The target is a DUF3791 domain-containing protein from the FCB group.

Target sequence: MLDFLLWNKIARIIAQLADTLHISTDRALQIFYDSDVCRMLHDKDLGLHLMSDTYIVNDLIAELRNKQ

Starting binder, a nanobody (numbered sequentially along the chain): DVQLVESGGGLVQPGGSLRLSCAASGRNSVPVIAGWFRQAPGKAREFVVAIEADGTTYDAVSLEGRFTISRDNAKNTVYLQINSLRPEDTAVYYCASVNIFLDSSGRVVRAGDYWGQGTLVTVSS

Folding the sequences together gives this model.
Amino acid sequence: MLDFLLWNKIARIIAQLADTLHISTDRALQIFYDSDVCRMLHDKDLGLHLMSDTYIVNDLIAELRNKQ
Amino acid sequence: DVQLVESGGGLVQPGGSLRLSCAASGRNSVPVIAGWFRQAPGKAREFVVAIEADGTTYDAVSLEGRFTISRDNAKNTVYLQINSLRPEDTAVYYCASVNIFLDSSGRVVRAGDYWGQGTLVTVSS
């Protein structure tokens, strides 16, 4: 079964990102899908998908701040 | 909440084509991924095809590219085009999505998966 658990995790991460940064869902989607975190999360060999949602959200926020 | 309603199922002959639709209602949500699963009599539900929010598509390799997903965001509808239908494609086809749910103020409140009730496709001579 292709990654149904991953997609639920992605939805939760985008939701938590939007809430944490007080931004729209559309903006959070754009940030996530443009990120290196997204790429790494989709690569099961890297194991990022096994980390907590909050861990990954913090990674996203750190990446976003480094790109400013 | 989101409701998913499948349509387009029916009886078709081998070698034919069929287009299934999945209309989503409940405008306080945003899909991350939407797709199709199927369940043949006496078998486990199996993945068919999906489309992610960025447009990336996924399909089950065993289906040999005969199943194509597309999306119309203006209509909140996802389509499944099934070509070269075979008797083994006989199944109930389910639409499914993973969505981010918004409250009435537009703030994100949760994420969750949603499933339609299914539409029967029968391939028979």

All structures and binding outcomes here are computer predictions, not measurements.

## Step 1: Asp54Tyr

Asp54, in the binder's CDR2 loop, rests against target Tyr33. Would Asp54Tyr hurt binding? No, it should help a great deal, and this variant becomes the baseline.

The tyrosine packs against target Leu29, Gln30 and Tyr33 and hydrogen-bonds to the backbone of Asp26 and Gln30. The large ring probably helps by covering surface that the short aspartate cannot reach.

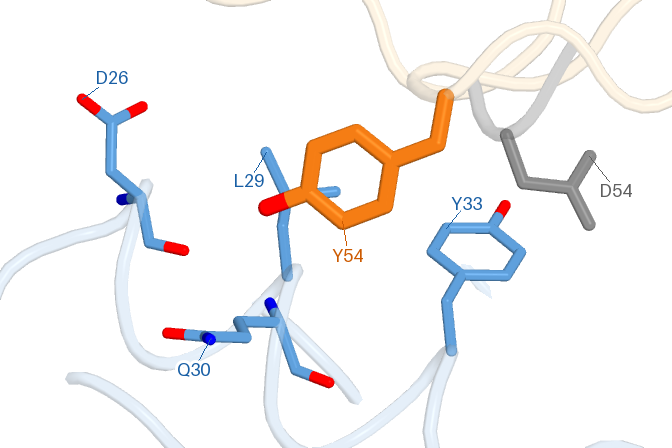
Asp54Tyr beside target Asp26, Leu29, Gln30 and Tyr33, with the old side chain gray, the new one orange and target residues blue. Here and below, any dashes link polar atoms that lie close in one sampled model; some don't hold up in repeat predictions, and the text doesn't count them.

## Step 2: Ile100Thr + Ala111Val

In the binder's CDR3, Ile100 lies against target Ile14, Ala15 and Thr25, and Ala111 against Ala11 and Arg12. Does Ile100Thr + Ala111Val keep, gain or lose binding? It is likely to lose a lot, so the baseline stands.

Thr100 only grazes target Ala11 and Thr25, while Val111 keeps Ala11 but loses Arg12. A smaller, more polar residue may suit this greasy patch poorly, though either mutation could be responsible.

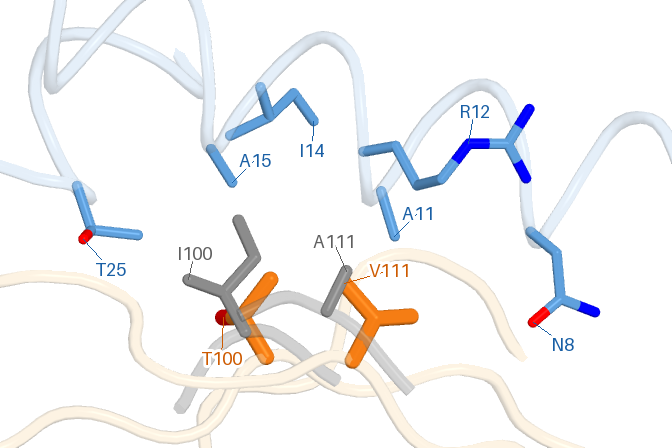
Ile100Thr + Ala111Val near target Ala11, Arg12, Ile14, Ala15 and Thr25.

## Step 3: Glu52Ile + Asp113Leu

Binder Glu52, in CDR2, packs against target Tyr33 and hydrogen-bonds to His42. Binder Asp113, in CDR3, touches target Phe4 and Asn8. Is Glu52Ile + Asp113Leu a gain, a loss or neutral? A large predicted loss, and both are dropped.

The model finds no reliable pose. Replacing two acids with hydrocarbons removes their side-chain hydrogen bonding, a plausible cause, but their effects cannot be separated.

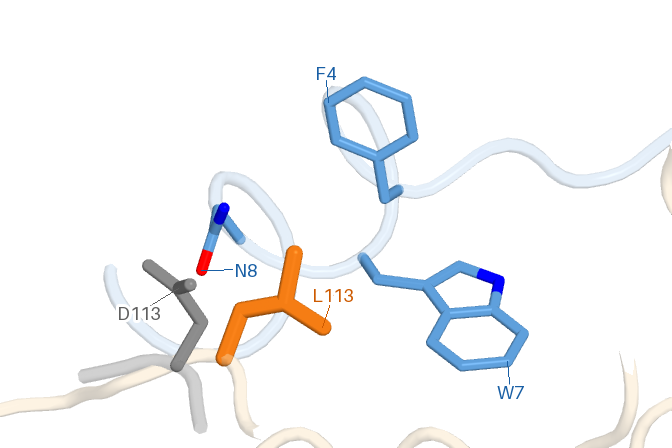
Asp113Leu near target Phe4, Trp7 and Asn8.

## Step 4: Ala34Thr + Ala53Tyr

Binder Ala34, in CDR1, just brushes target Trp7, and Ala53, in CDR2, touches target Leu29. What happens with Ala34Thr + Ala53Tyr? Predicted binding improves, and both join the baseline.

Thr34 remains marginal, while Tyr53 keeps the contact with target Leu29 and adds a hydrogen bond to Asp26. Tyrosine's ring and hydroxyl suit a greasy residue beside an acid, although the gain belongs to the pair.

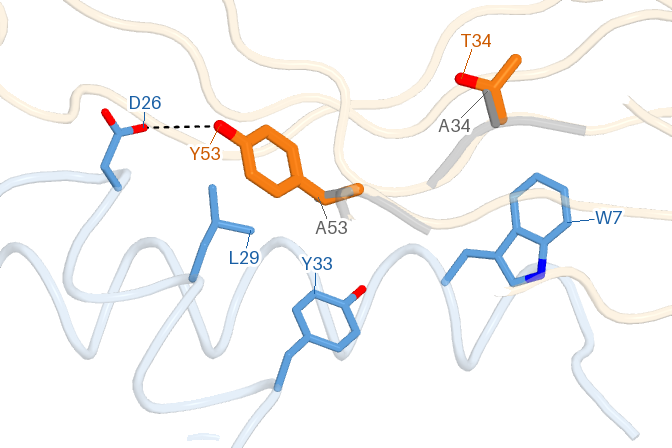
Ala34Thr + Ala53Tyr with target Trp7, Asp26, Leu29 and Tyr33.

## Step 5: Gly112Tyr

Gly112, in the binder's CDR3, hardly reaches target Asn8. Would Gly112Tyr weaken binding? No, it likely has no real effect, and the baseline stays.

The tyrosine makes equally faint contact. Its extra bulk presumably sits away from the target.

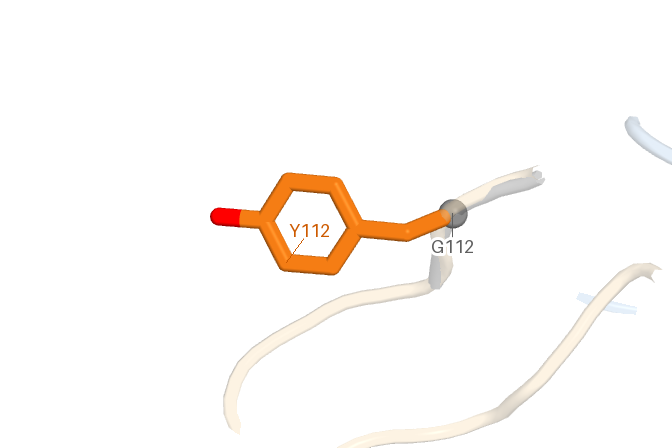
Gly112Tyr, with no target residue close enough to draw.

## Step 6: Asp113Val

Binder Asp113 sits against target Phe4 and Asn8. Should Asp113Val keep, gain or lose binding? It is expected to lose heavily and is discarded.

Valine touches the same two residues, but other contacts slip, including binder Val98 with target Asn8 and binder Ile33 with target Ile10. The aspartate may supply polar interactions or a loop shape that valine cannot.

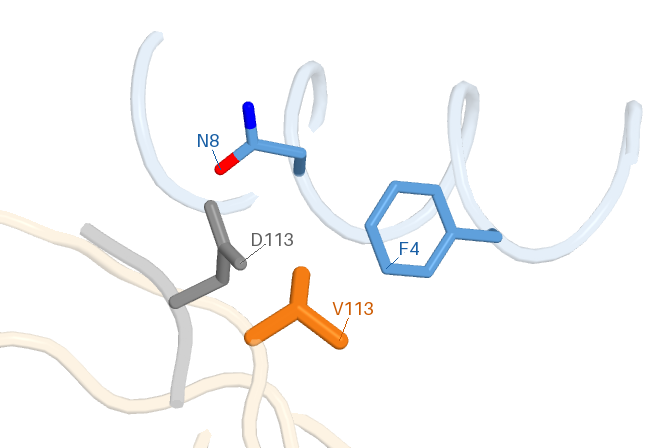
Asp113Val beside target Phe4 and Asn8.

## Step 7: Ile33Pro

Ile33, in the binder's CDR1, nestles against target Trp7 and Ile10. Does Ile33Pro count as a gain, a loss or neutral? A severe loss in the prediction, so isoleucine stays.

No convincing complex emerges. Proline has less reach, restricts the backbone and lacks an amide hydrogen, so it may disturb both the packing and the loop.

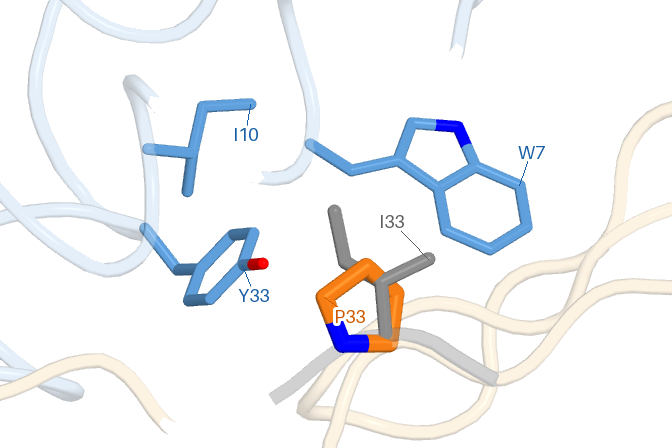
Ile33Pro laid onto the baseline's pose, with target Trp7, Ile10 and Tyr33.

## Step 8: Asp113Tyr

The baseline still has Asp113 against target Phe4 and Asn8. What does Asp113Tyr do to binding? The model expects it to get much weaker, and the mutation is dropped.

Tyrosine keeps both neighbors, yet contacts shift elsewhere: binder Val30 leaves target Thr25, and binder Ile100 leaves target Ala15. With both valine and tyrosine faring badly, the site seems to need aspartate's small polar group or charge more than it needs packing.

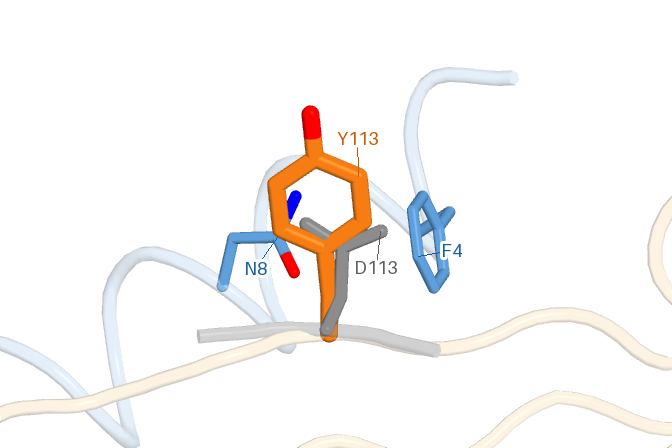
Asp113Tyr beside target Phe4 and Asn8.

## Step 9: Ile33Phe

Binder Ile33 contacts target Trp7 and Ile10. Would Ile33Phe hurt? No, predicted binding is about the same, and the baseline is unchanged.

Phenylalanine meets the same two residues, with some reshuffling of nearby contacts. The site appears to accept a larger hydrophobic side chain without rewarding it.

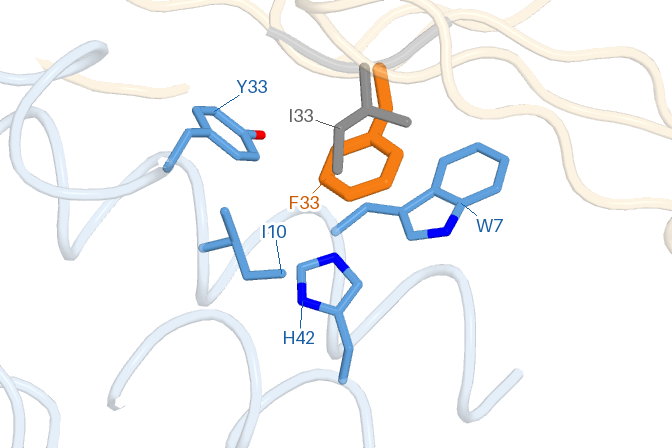
Ile33Phe with target Trp7, Ile10, Tyr33 and His42.

## Step 10: Leu102Tyr

Leu102, in the binder's CDR3, skims target Thr25. Will Leu102Tyr keep, gain or lose binding? It is likely to keep it, and is not carried forward.

Tyr102 settles against target Thr25, but binder Ile100 loses its hold on target Ala15 and Thr25. The new contact may simply offset those given up.

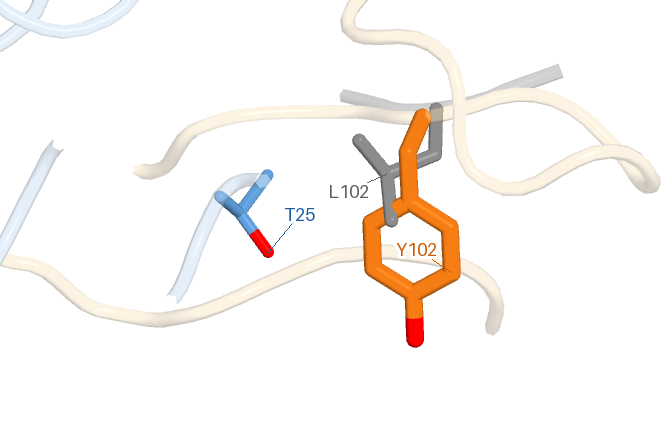
Leu102Tyr beside target Thr25.

## Step 11: Tyr58Asn + Val108Leu

Binder Tyr58, in CDR2, touches target Met1 and His42, while Val108, in CDR3, touches target Ala15. Is Tyr58Asn + Val108Leu a gain, a loss or neutral? A large computed loss, so the baseline holds.

The model cannot place this variant with confidence. One mutation removes a ring and the other lengthens a side chain, but there are no dependable contacts to show what matters in this setting.

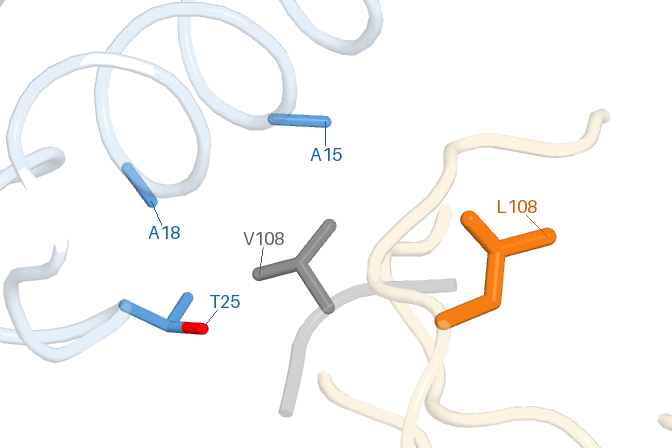
Val108Leu laid onto the baseline's pose, near target Ala15, Ala18 and Thr25.

## Step 12: Tyr54Phe

Binder Tyr54 packs against target Leu29, Gln30 and Tyr33 and hydrogen-bonds to the Gln30 backbone. What happens with Tyr54Phe? Predicted binding is roughly unchanged, and tyrosine stays.

Phenylalanine keeps the packing without the hydrogen bond. This suggests that the ring matters more here than the hydroxyl.

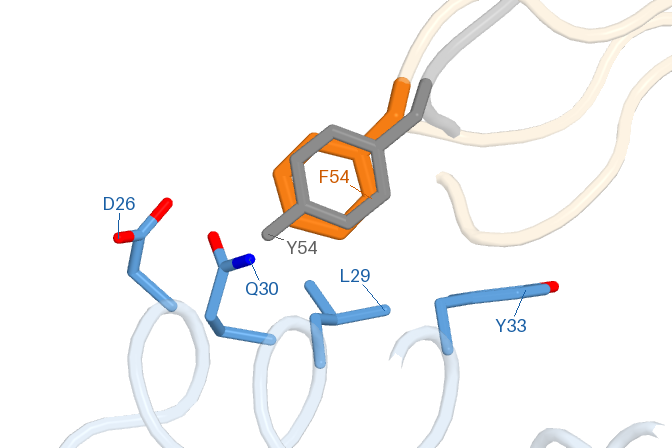
Tyr54Phe with target Asp26, Leu29, Gln30 and Tyr33.

## Step 13: Val30Ala + Ile33Arg

In the binder's CDR1, Val30 touches target Thr25, and Ile33 touches Trp7 and Ile10. Would Val30Ala + Ile33Arg hurt binding? Yes, it is predicted to hurt badly, and neither is kept.

There is no trustworthy pose. Arginine brings a charge to a hydrophobic site that accepts isoleucine and phenylalanine, though shortening binder Val30 may contribute too.

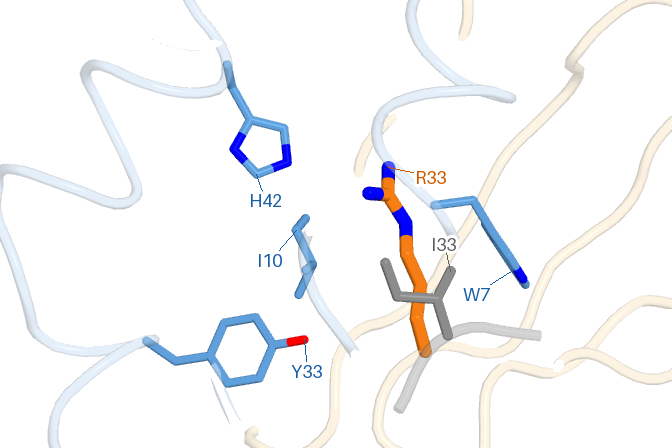
Ile33Arg with target Trp7, Ile10, Tyr33 and His42.

## Step 14: Val30Ala + Thr34Phe + Ala50Leu + Asp113Asn

Binder Val30 contacts target Thr25, and binder Asp113 contacts target Phe4 and Asn8. Target Trp7 is brushed by binder Thr34 and pressed by binder Ala50, in CDR2. Does Val30Ala + Thr34Phe + Ala50Leu + Asp113Asn keep, gain or lose binding? It is likely to lose a great deal, and all four are dropped.

Ala30 and Phe34 make no consistent contact. Leu50 stays on target Trp7, and Asn113 hydrogen-bonds to target Asn8 but no longer packs against Phe4. Binder Phe37 also leaves target Trp7. Crowding around that ring or the missing charge at binder position 113 could be responsible, but no mutation is isolated.

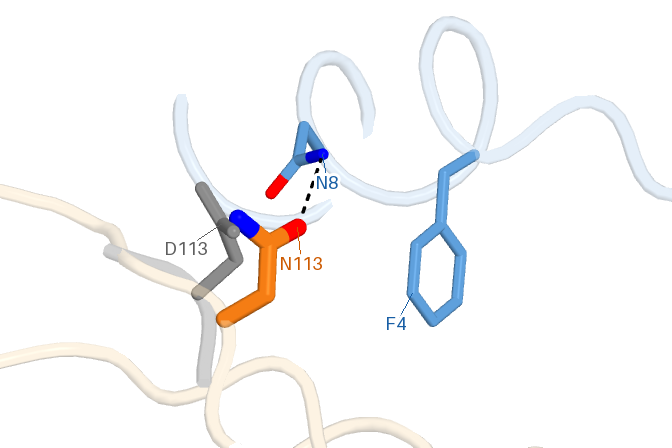
Asp113Asn beside target Phe4 and Asn8.

## Step 15: Tyr54Asp + Tyr58Asn + Val108Leu + Gly112Tyr

Binder Tyr54 covers target Leu29, Gln30 and Tyr33, with a hydrogen bond to the Gln30 backbone. Binder Tyr58 meets target Met1 and His42, binder Val108 meets target Ala15, and binder Gly112 grazes target Asn8. Is Tyr54Asp + Tyr58Asn + Val108Leu + Gly112Tyr a gain, a loss or neutral? A predicted gain, and all four enter the baseline.

Asp54 touches only target Tyr33. Asn58 and Leu108 skim target Leu2 and Asp19 respectively, and Tyr112 has no lasting contact. Elsewhere, binder Val30 moves onto target Leu29, while binder Glu52 and Tyr53 add packing against target His42 and Tyr33 respectively.

These contacts do not readily explain the gain, since the set reverses step 1 and includes the pair from step 11. Perhaps the binder settles differently, with Tyr53 making a ring at position 54 less necessary. A mutation's effect seems to depend on what accompanies it.

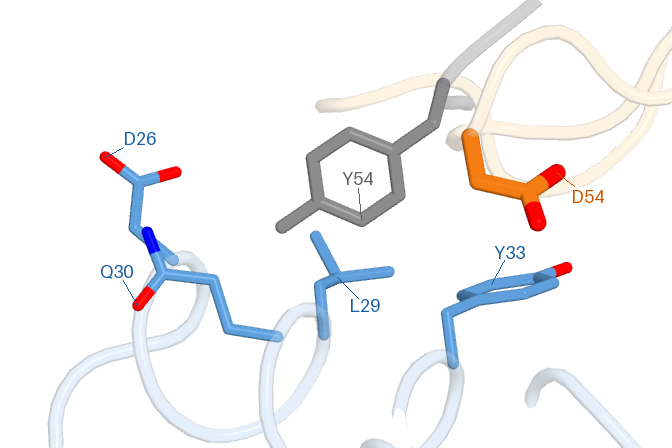
Tyr54Asp with target Asp26, Leu29, Gln30 and Tyr33.

## Step 16: Ile33Val + Tyr53Asp + Ala96Ser + Val109Ile

Binder Ile33 rests on target Trp7 and Ile10, and binder Tyr53 on target Leu29 and Tyr33. In the binder's CDR3, Ala96 touches target Phe4, while Val109 packs against target Ala15, Ala18 and Thr25 and forms a backbone hydrogen bond with Asp19. What happens with Ile33Val + Tyr53Asp + Ala96Ser + Val109Ile? Predicted binding gets far weaker, and the baseline stays.

The model settles on no reliable arrangement. Trading binder Tyr53's ring for an acid near target Asp26 is one plausible cause, but all four mutations alter packing residues.

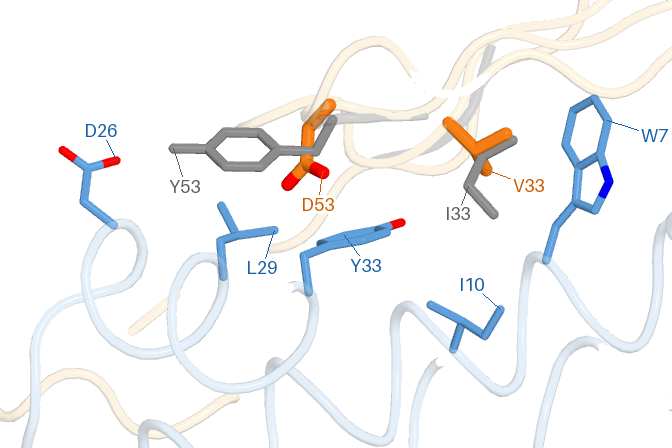
Ile33Val + Tyr53Asp laid onto the baseline's pose, with target Trp7, Ile10, Asp26, Leu29 and Tyr33.

## Step 17: Ile100Arg

Binder Ile100 now sits against target Ala11, Thr25 and Leu29. Would Ile100Arg hurt binding? Yes, it is predicted to hurt greatly, so isoleucine stays.

No credible pose is found. A long, charged side chain probably fits this mostly nonpolar patch poorly, consistent with the loss when threonine is among the mutations in step 2.

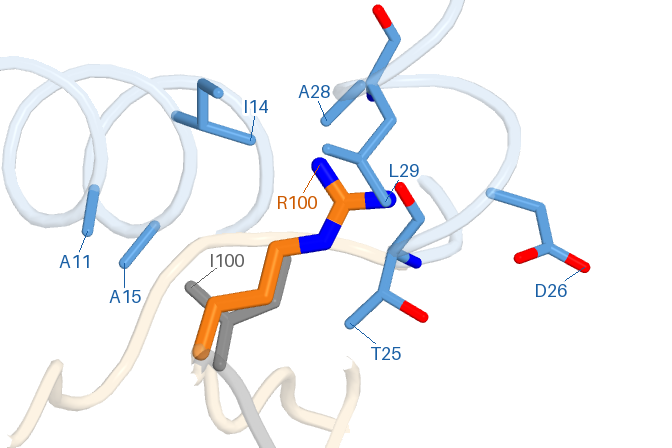
Ile100Arg laid onto the baseline's pose, near target Ala11, Ile14, Ala15, Thr25 and Leu29.

## What this target wants

The best design comes from step 15. It has a confidently modelled interface and is predicted to bind far better than the start. It carries Ala34Thr + Ala53Tyr + Tyr58Asn + Val108Leu + Gly112Tyr, with position 54 back to aspartate.

Final sequence: DVQLVESGGGLVQPGGSLRLSCAASGRNSVPVITGWFRQAPGKAREFVVAIEYDGTTNDAVSLEGRFTISRDNAKNTVYLQINSLRPEDTAVYYCASVNIFLDSSGRLVRAYDYWGQGTLVTVSS

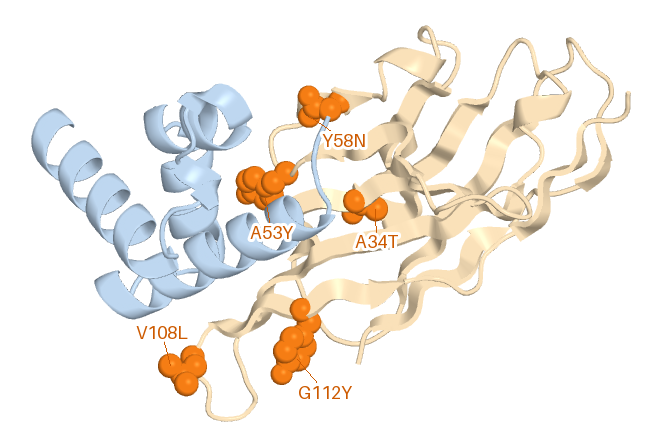
The final complex, with the target pale blue, the binder pale orange and side chains that differ from the start as orange spheres.

The predictions favor hydrophobic cover for the target's helices. Binder Ile33 meets target Trp7 and Ile10, where phenylalanine also serves. Binder Ile100 covers target Ala11, Thr25 and Leu29, and binder Val109 covers target Ala15, Ala18 and Thr25. Binder Val98 and the framework residues Phe37, Phe47 and Trp115 gather around target Phe4 and Trp7, though these four are never varied.

Near target Leu29 and Tyr33, the predictions favor an aromatic ring in CDR2, supplied by binder Tyr54 early on and Tyr53 in the final design.

They also favor keeping binder Asp113, which finally hydrogen-bonds to target Asn8; every variant replacing it fares far worse. Binder Glu52 hydrogen-bonds to target Tyr33 and His42, but is never tested alone.

The predictions argue against proline at binder position 33, arginine at 100 and, less certainly, arginine at 33 or threonine at 100. A tyrosine added alone at binder position 102 or 112 brings no predicted benefit. Mutations at binder positions 54, 58 and 108 are best judged in combination, since their predicted effects shift with the rest of the design.